Interviewer: The binder covers a patch of short strands and neighbouring loops on a cupin domain-containing protein from Enterobacteriaceae. The target sequence is MSADERQPVRINTQEAANWHGQPQRQVCPLFSGTSETVLLQKIAPGERIFCAPLVGGAEILLLQGELHAPEGCYGAGSWMRFPPDDMPALMATASRALFYLKTGHLSPTTLTGATL

The starting nanobody, numbered sequentially along its chain, is DVQLVESGGGSVQAGGSLRLSCAASGKTDFILYMGWFRQAPGKEREGVAAGNRRYGKTYYADSVKGRFTVSLDNAENTVYLQMNSLKPEDTALYYCAAGFVDYAGGLRTNYYAYWGQGTQVTVSS

Co-folded model of the target and the binder:
């Protein structure tokens, strides 16, 4: 779609300048295409990952920390996939959670090209 | 990095209209939400209206529904706020904001990474 989608991307996620947001939620953008966004995210204890339904679904790989869900807790190395329109109740527990997050890639193409 | 520049603020009589604009420049490809927040003296910053660039969804505070319209021009990386039927309680410093996440619910400040300097809106009786 865009020229950026055809170019390799290399990002040093240890560089502070690549992280943005507030202490309770910081984001390191990795890739943004027409139908997907890929980022790393850090959230403080007690923060929820999702506060709105996942229109295009999500995939998470937990890199550090622990996430609480109604069915139990998940530690580093856990991989989770959620369908479109789900709103998973995931919350960082006692420590900051660091995770890889991909969103939008599961949506039908019916929203491709839509604008406000 | 992303820079946000607001314009369009000013003074107007109650019942009047204003249109705010905010242009984003820099690394705008990662921006999924753009929106407007406001802060009156002595009050907390509150969400006013926002739009999602990918899915077209818009969000409004209850206090502005039916009077304010947010719109996005993705080609120009610009968000607008059309403010009609203005009331003295709409008086505030209006901030443009932009964020990277597409699941934020629209009006929560902690999902927005970039903020403009603000543009003053004053509505007199």
């Amino acid at each position: 779609m865009s020229a950026d989608e055809r170019q390799p991307v290399r990002i040093n996620t240890q560089e502070a300048a690549n992280w943005h947001g507030q202490p309770q939620r910081q984001v390191c953008p990795l890739f943004s295409g027409t139908s997907e966004t890929v980022l790393l995210q850090k959230i403080a204890p007690g923060e929820r990952i999702f506060c709105a339904p996942l229109v295009g679904g999500a995939e998470i790989l937990l890199l550090q920390g622990e996430l609480h869900a109604p069915e139990g807790c998940y530690g580093a190395g856990s991989w989770m996939r959620f369908p479109p329109d789900d709103m998973p109740a995931l919350m960082a527990t006692a420590s900051r959670a660091l995770f890889y997050l991909k969103t939008g890639h599961l949506s039908p193409t019916t929203l491709t090209g839509a604008t406000l | 990095d992303v820079q946000l520049v607001e314009s369009g603020g000013g003074s107007v009589q109650a019942g009047g209209s204003l249109r705010l604009s905010c242009a984003a420049s820099g690394k705008t490809d990662f921006i999924l939400y753009m929106g407007w927040f406001r802060q009156a003296p002595g009050k907390e910053r509150e969400g006013v209206a926002a739009g999602n660039r990918r899915y077209g969804k818009t969000y409004y505070a209850d206090s502005v529904k039916g009077r304010f319209t947010v719109s996005l021009d993705n080609a120009e990386n610009t968000v607008y706020l059309q403010m009609n039927s203005l009331k003295p309680e709409d008086t505030a410093l209006y901030y443009c904001a932009a964020g990277f996440v597409d699941y934020a619910g629209g009006l929560r400040t902690n999902y927005y990474a970039y903020w403009g300097q603000g543009t003053q809106v004053t509505v007199s009786s």

How do they meet?

Designer: All structures and outcomes here are computed, not measured. The nanobody's CDR1 lies along target residues P29 to S32, CDR2 meets the loop region around G33 and V55, and CDR3 spreads across H20, R25, Q41 and C51.

Interviewer: How would you rate the first trial, N52L/F100T/Y103R?

Designer: Very harmful, most likely. Binder F100 had covered target H20, V27 and P29, while binder Y103 hydrogen-bonded to target Q41 amid hydrophobic residues. No reliable pose remains. Losing both rings is a plausible cause, though N52L, at a position without steady contact, cannot be excluded.

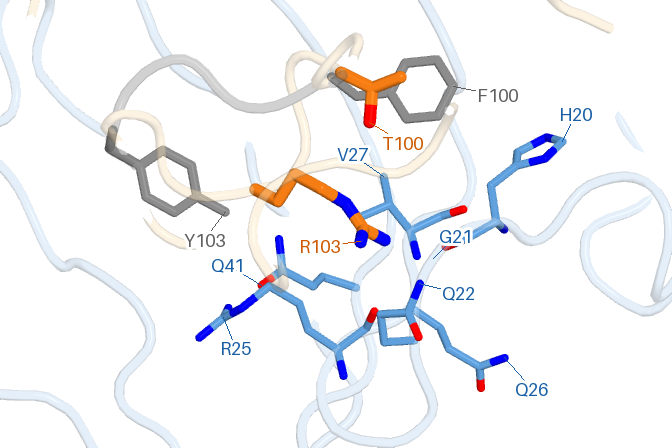
Y103R and F100T overlaid on the earlier pose near target H20, V27 and Q41, with old side chains gray, new ones orange and target residues blue. Only one of the repeated predictions is pictured each time, with dashes for its possible hydrogen bonds; some don't hold up in repeat predictions, and the text doesn't count them.

Interviewer: Is F30V/N52Y/Y111I predicted to bind less well than the starting design?

Designer: Yes, much weaker binding is predicted, with no dependable placement. Binder F30 had rested along target P29 to S32, and binder Y111 against target R25 and C51. Smaller, branched side chains may cover these surfaces poorly, but the mutations are not separated.

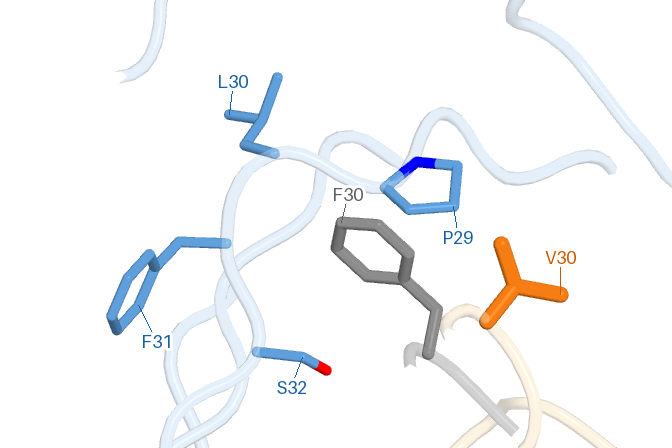
F30V beside target P29, L30, F31 and S32.

Interviewer: Is Y111F alone favourable or unfavourable?

Designer: Neither; it looks neutral in the prediction and is not kept. The ring still lies against target R25 and C51. Its hydrogen bond to R25 goes, while binder Y112 gains a backbone bond to target Q22, so the hydroxyl seems dispensable here.

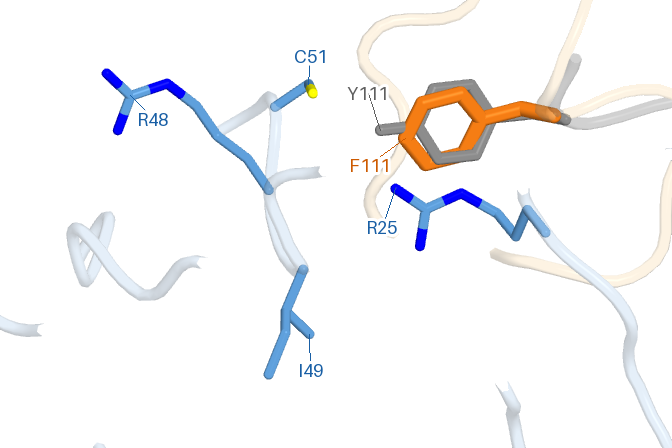
Y111F near target R25, R48, I49 and C51.

Interviewer: Would you expect R54P to destabilise the complex?

Designer: Yes, it is likely destabilised, and the pose becomes uncertain. Binder R54 had hydrogen-bonded to target T37 and the backbone of G33 and E36. Proline has no donors to replace those bonds.

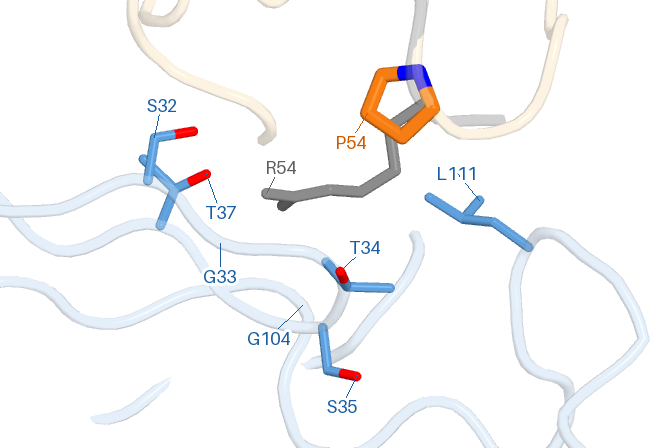
R54P near target G33, T34 and T37.

Interviewer: Would Y55V leave predicted binding unaffected?

Designer: No, predicted binding drops, with no settled pose. The binder's tyrosine had leaned on the target's V55, and a valine may be too short to reach it.

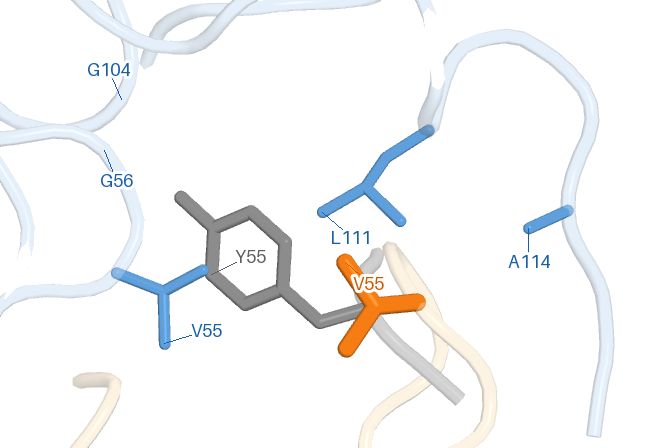
Y55V overlaid on the earlier pose near target V55 and G56.

Interviewer: How would you rate R53F/Y111F?

Designer: Neutral, most likely, so the starting design stays. Binder position 53 makes no lasting contact with either side chain, and F111 again keeps the ring against target R25 and C51.

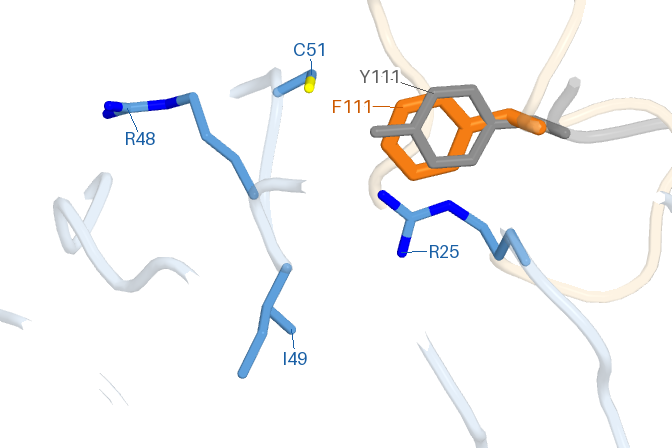
Y111F beside target R25, I49 and C51.

Interviewer: Is D102F expected to bind less well than the best design so far?

Designer: Yes, far weaker binding is predicted, without a convincing pose. Binder D102 had hydrogen-bonded to target T103. Phenylalanine cannot do that, and its bulk may crowd the site.

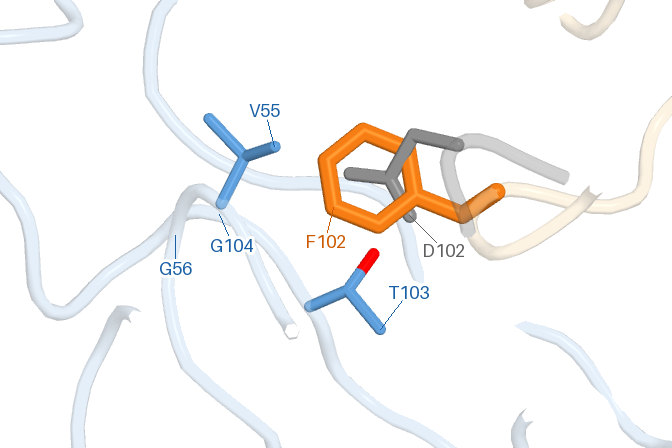
D102F near target V55, T103 and G104.

Interviewer: Is L32N/F100P/N110S favourable or unfavourable?

Designer: Favourable, by prediction, and it becomes the best design so far. Binder N32 hydrogen-bonds to target T37, where leucine only made packing contact. Binder P100 sits against target V27 and L39. Target E47 gains a hydrogen bond from binder S110 and a salt bridge with binder R108. Better polar pairing may help, but no single mutation can claim the credit.

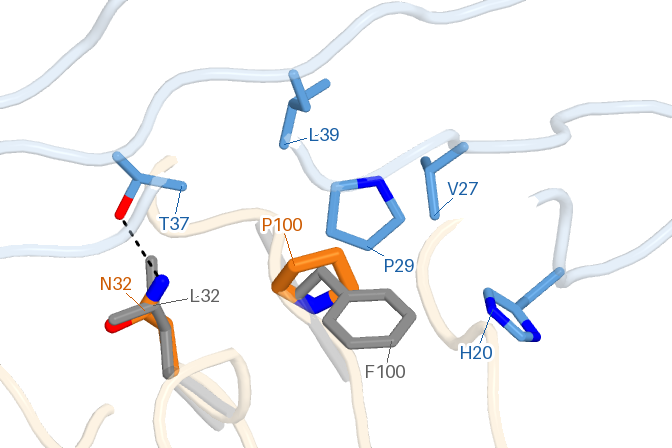
F100P and L32N near target V27, T37 and L39.

Interviewer: Would Y103F/Y114R destabilise that complex?

Designer: Yes, probably severely. Binder F103 keeps its hydrophobic neighbours but loses the hydrogen bond to target Q41, and the salt bridge to target E47 disappears. Binder R114 still touches target H20 and adds a hydrogen bond. The missing hydroxyl at 103 is a suspect, though either mutation could be responsible.

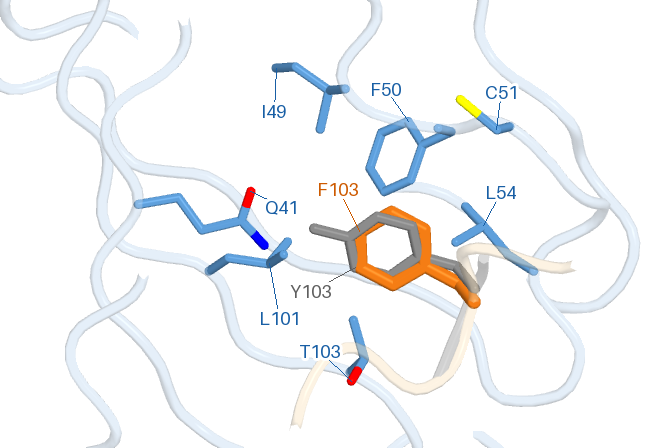
Y103F among target Q41, I49, F50 and L101.

Interviewer: Would F30L/Y55R/Y111R leave modelled binding unaffected?

Designer: No, modelled binding falls sharply, and the binder finds no clear position. It gives up rings that lay against the target's P29 to S32 stretch, V55, and R25 with C51. The new R111 could also repel target R25.

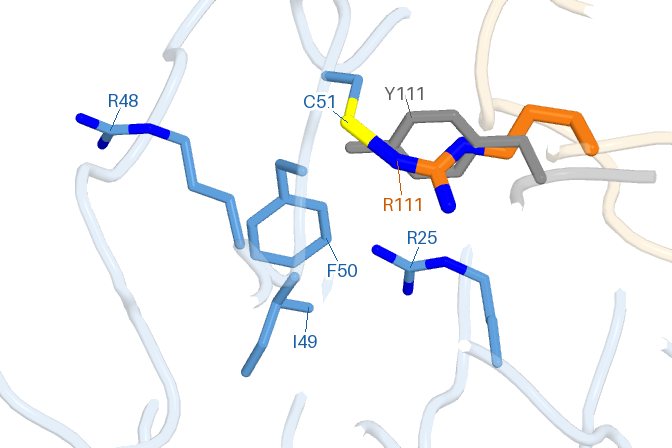
Y111R near target R25, R48 and C51.

Interviewer: How would you rate V101I/Y112L?

Designer: Beneficial, most likely, and both are carried forward. Binder I101 now nestles against target V27, which valine only grazed, while position 112 still just brushes target Q22. Binder D102 and Y103 gain hydrogen bonds to target T37 and the I49 backbone, although the E47 salt bridge is lost. Isoleucine's extra carbon may fill a gap, but its effect is not isolated.

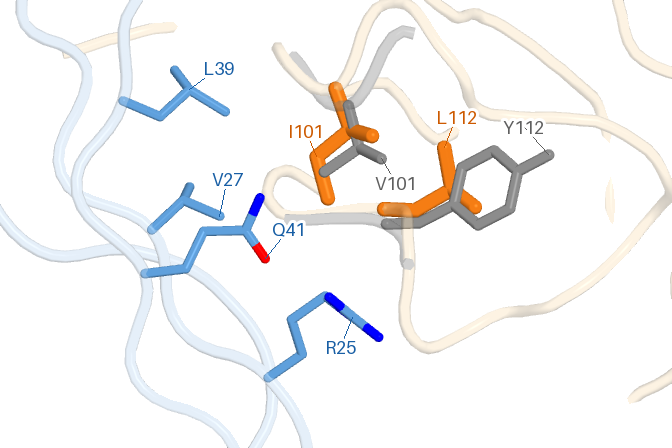
V101I and Y112L, with target R25, V27, L39 and Q41.

Interviewer: Is Y33A predicted to bind less well than that design?

Designer: No, better binding is predicted, making this the best design so far. Neither side chain touches the target steadily, so direct contacts do not explain it. Elsewhere, binder Y111 gains hydrogen bonds to target R25 and the R48 backbone, and binder Y103 settles against target I49. Binder D102 and R108 lose contact with target T37 and C51, respectively. Removing the ring may let CDR3 reseat.

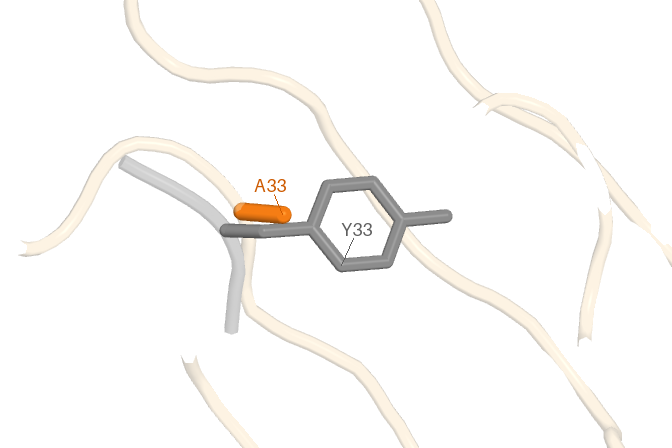
Y33A, with no target residue close enough to draw.

Interviewer: Is F30N/D102T/S110D favourable or unfavourable?

Designer: Strongly unfavourable in the prediction, with no trustworthy pose. It removes the binder's ring from target P29 to S32, alters the hydrogen-bond partner of target T103, and puts a charge where serine touched target Q24. Any of these could contribute.

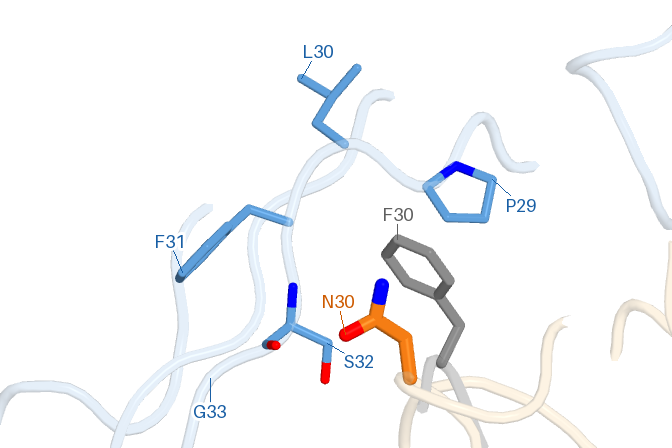
F30N overlaid on the earlier pose near target P29, L30, F31 and S32.

Interviewer: Would N32Q destabilise the complex?

Designer: No, stability likely stays about the same, and N32 is retained. The longer amide hydrogen-bonds to target S32 instead of T37, and binder Y55 gains contact with target G56. One polar partner seems to substitute for the other.

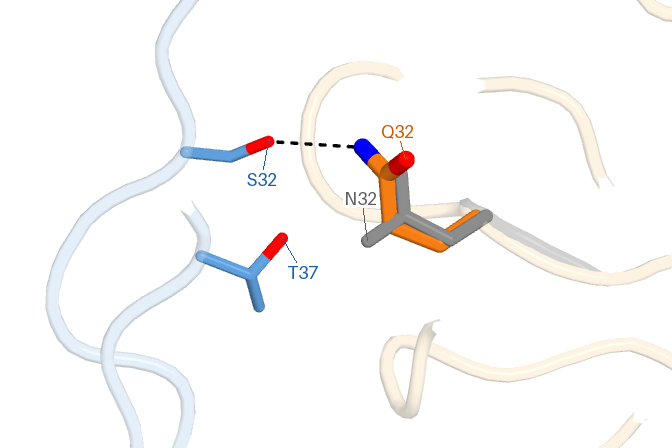
N32Q beside target S32 and T37.

Interviewer: Would Y103F/Y111E leave computed binding unaffected?

Designer: No, predicted binding drops steeply and the pose shifts. Binder Y103 had hydrogen-bonded to target Q41 and the I49 backbone; F103 only skims target A52 to V55. Binder E111 scarcely reaches target R25 and C51, so an opposite charge near R25 apparently cannot make up for the lost packing and hydrogen bonds.

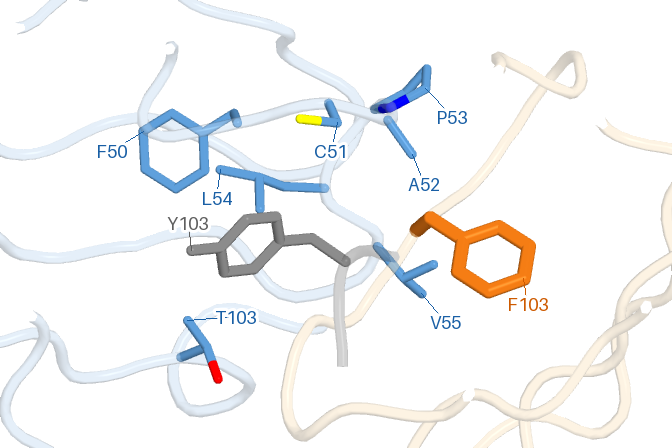
Y103F near target A52, P53, L54 and V55.

Interviewer: How would you rate Y55F/D102I?

Designer: Very harmful, most likely. Binder F55 still rests on target V55, but binder I102 loses the hydrogen bond to target T103. Binder R54 and Y103 also lose contact with target E36 and I49, respectively. Given D102F, I suspect the loss of aspartate more, though this pair cannot establish it.

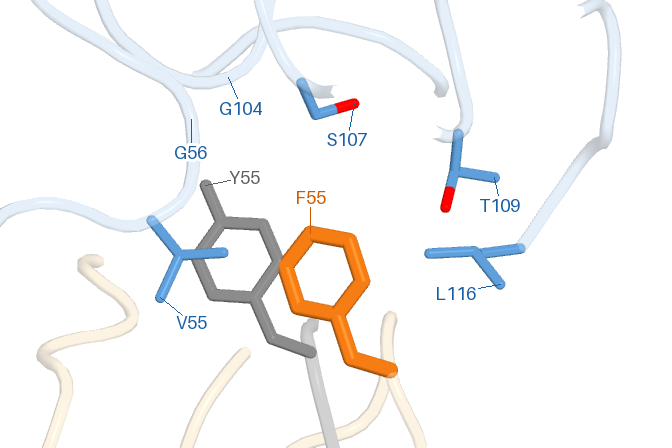
Y55F near target V55 and G56.

Interviewer: Is N32L/A113R expected to bind less well than the best design so far?

Designer: Yes, much weaker binding is predicted, and no firm pose emerges. Leucine gives up the hydrogen bond to target T37, and arginine may be too large where alanine sat against target H20. Earlier designs docked with L32, which points tentatively toward A113R.

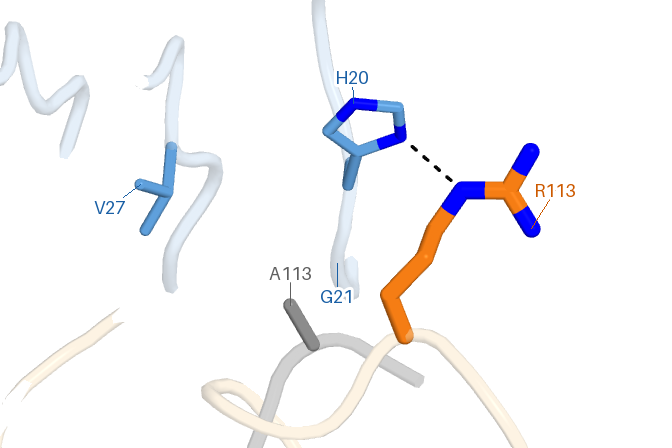
A113R near target H20, G21 and V27.

Interviewer: Is Y114T favourable or unfavourable?

Designer: Strongly unfavourable, by prediction. The binder's tyrosine lay against target H20, while threonine makes no steady contact. Binder Y103 also loses its packing with target I49, although binder Y111 gains a hydrogen bond to the target's C51 backbone. The ring's reach probably helps hold CDR3 in place.

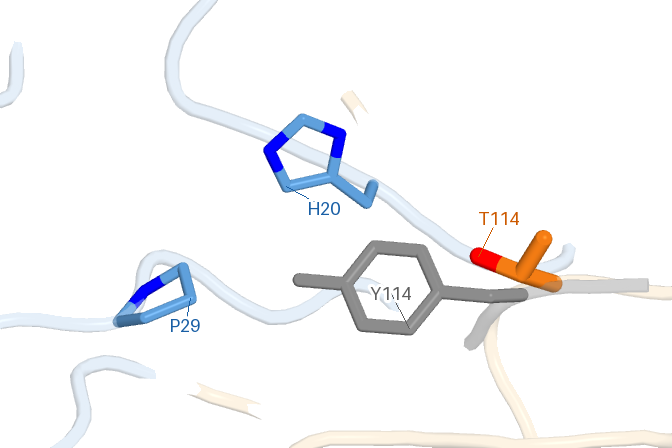
Y114T near target H20 and P29.

Interviewer: Which design comes out best overall?

Designer: The one carrying L32N/Y33A/F100P/V101I/N110S/Y112L, predicted to bind far better than the start, with a confidently modelled interface. Its sequence is DVQLVESGGGSVQAGGSLRLSCAASGKTDFINAMGWFRQAPGKEREGVAAGNRRYGKTYYADSVKGRFTVSLDNAENTVYLQMNSLKPEDTALYYCAAGPIDYAGGLRTSYLAYWGQGTQVTVSS

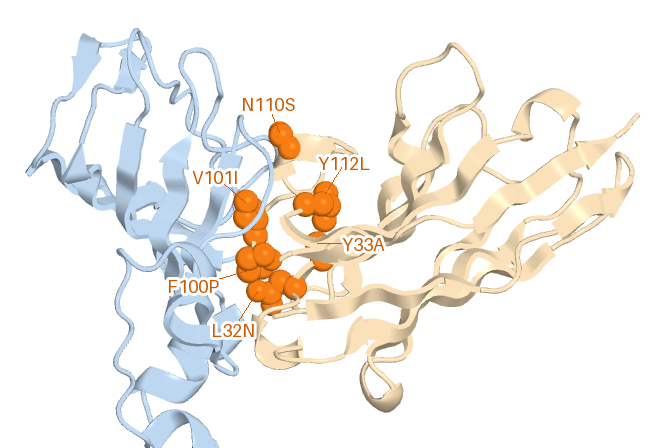
The final complex, with the target pale blue, the binder pale orange and side chains that differ from the start as orange spheres.

Interviewer: What does this target want from a binder?

Designer: The predictions favour aromatic rings on the binder: F30 along target P29 to S32, Y55 on target V55, Y111 against target R25 and C51, and Y114 on target H20. Binder Y103 both packs among target I49, F50 and L101 and hydrogen-bonds to Q41. The evidence for F30 and Y103 comes only from combined mutations.

They also favour polar partners: binder R54 for the target backbone around G33 to E36, D102 for target T103, and an amide at 32 for target T37 or S32. Compact hydrophobic residues at binder 100 and 101 appear to suit target V27, and alanine is preferred to tyrosine at binder 33.

They argue against shrinking the contacting rings at binder 55 and 114, proline at 54 and hydrophobic replacements at 102. More tentatively, they disfavour charges at binder 111 and bulk at 113.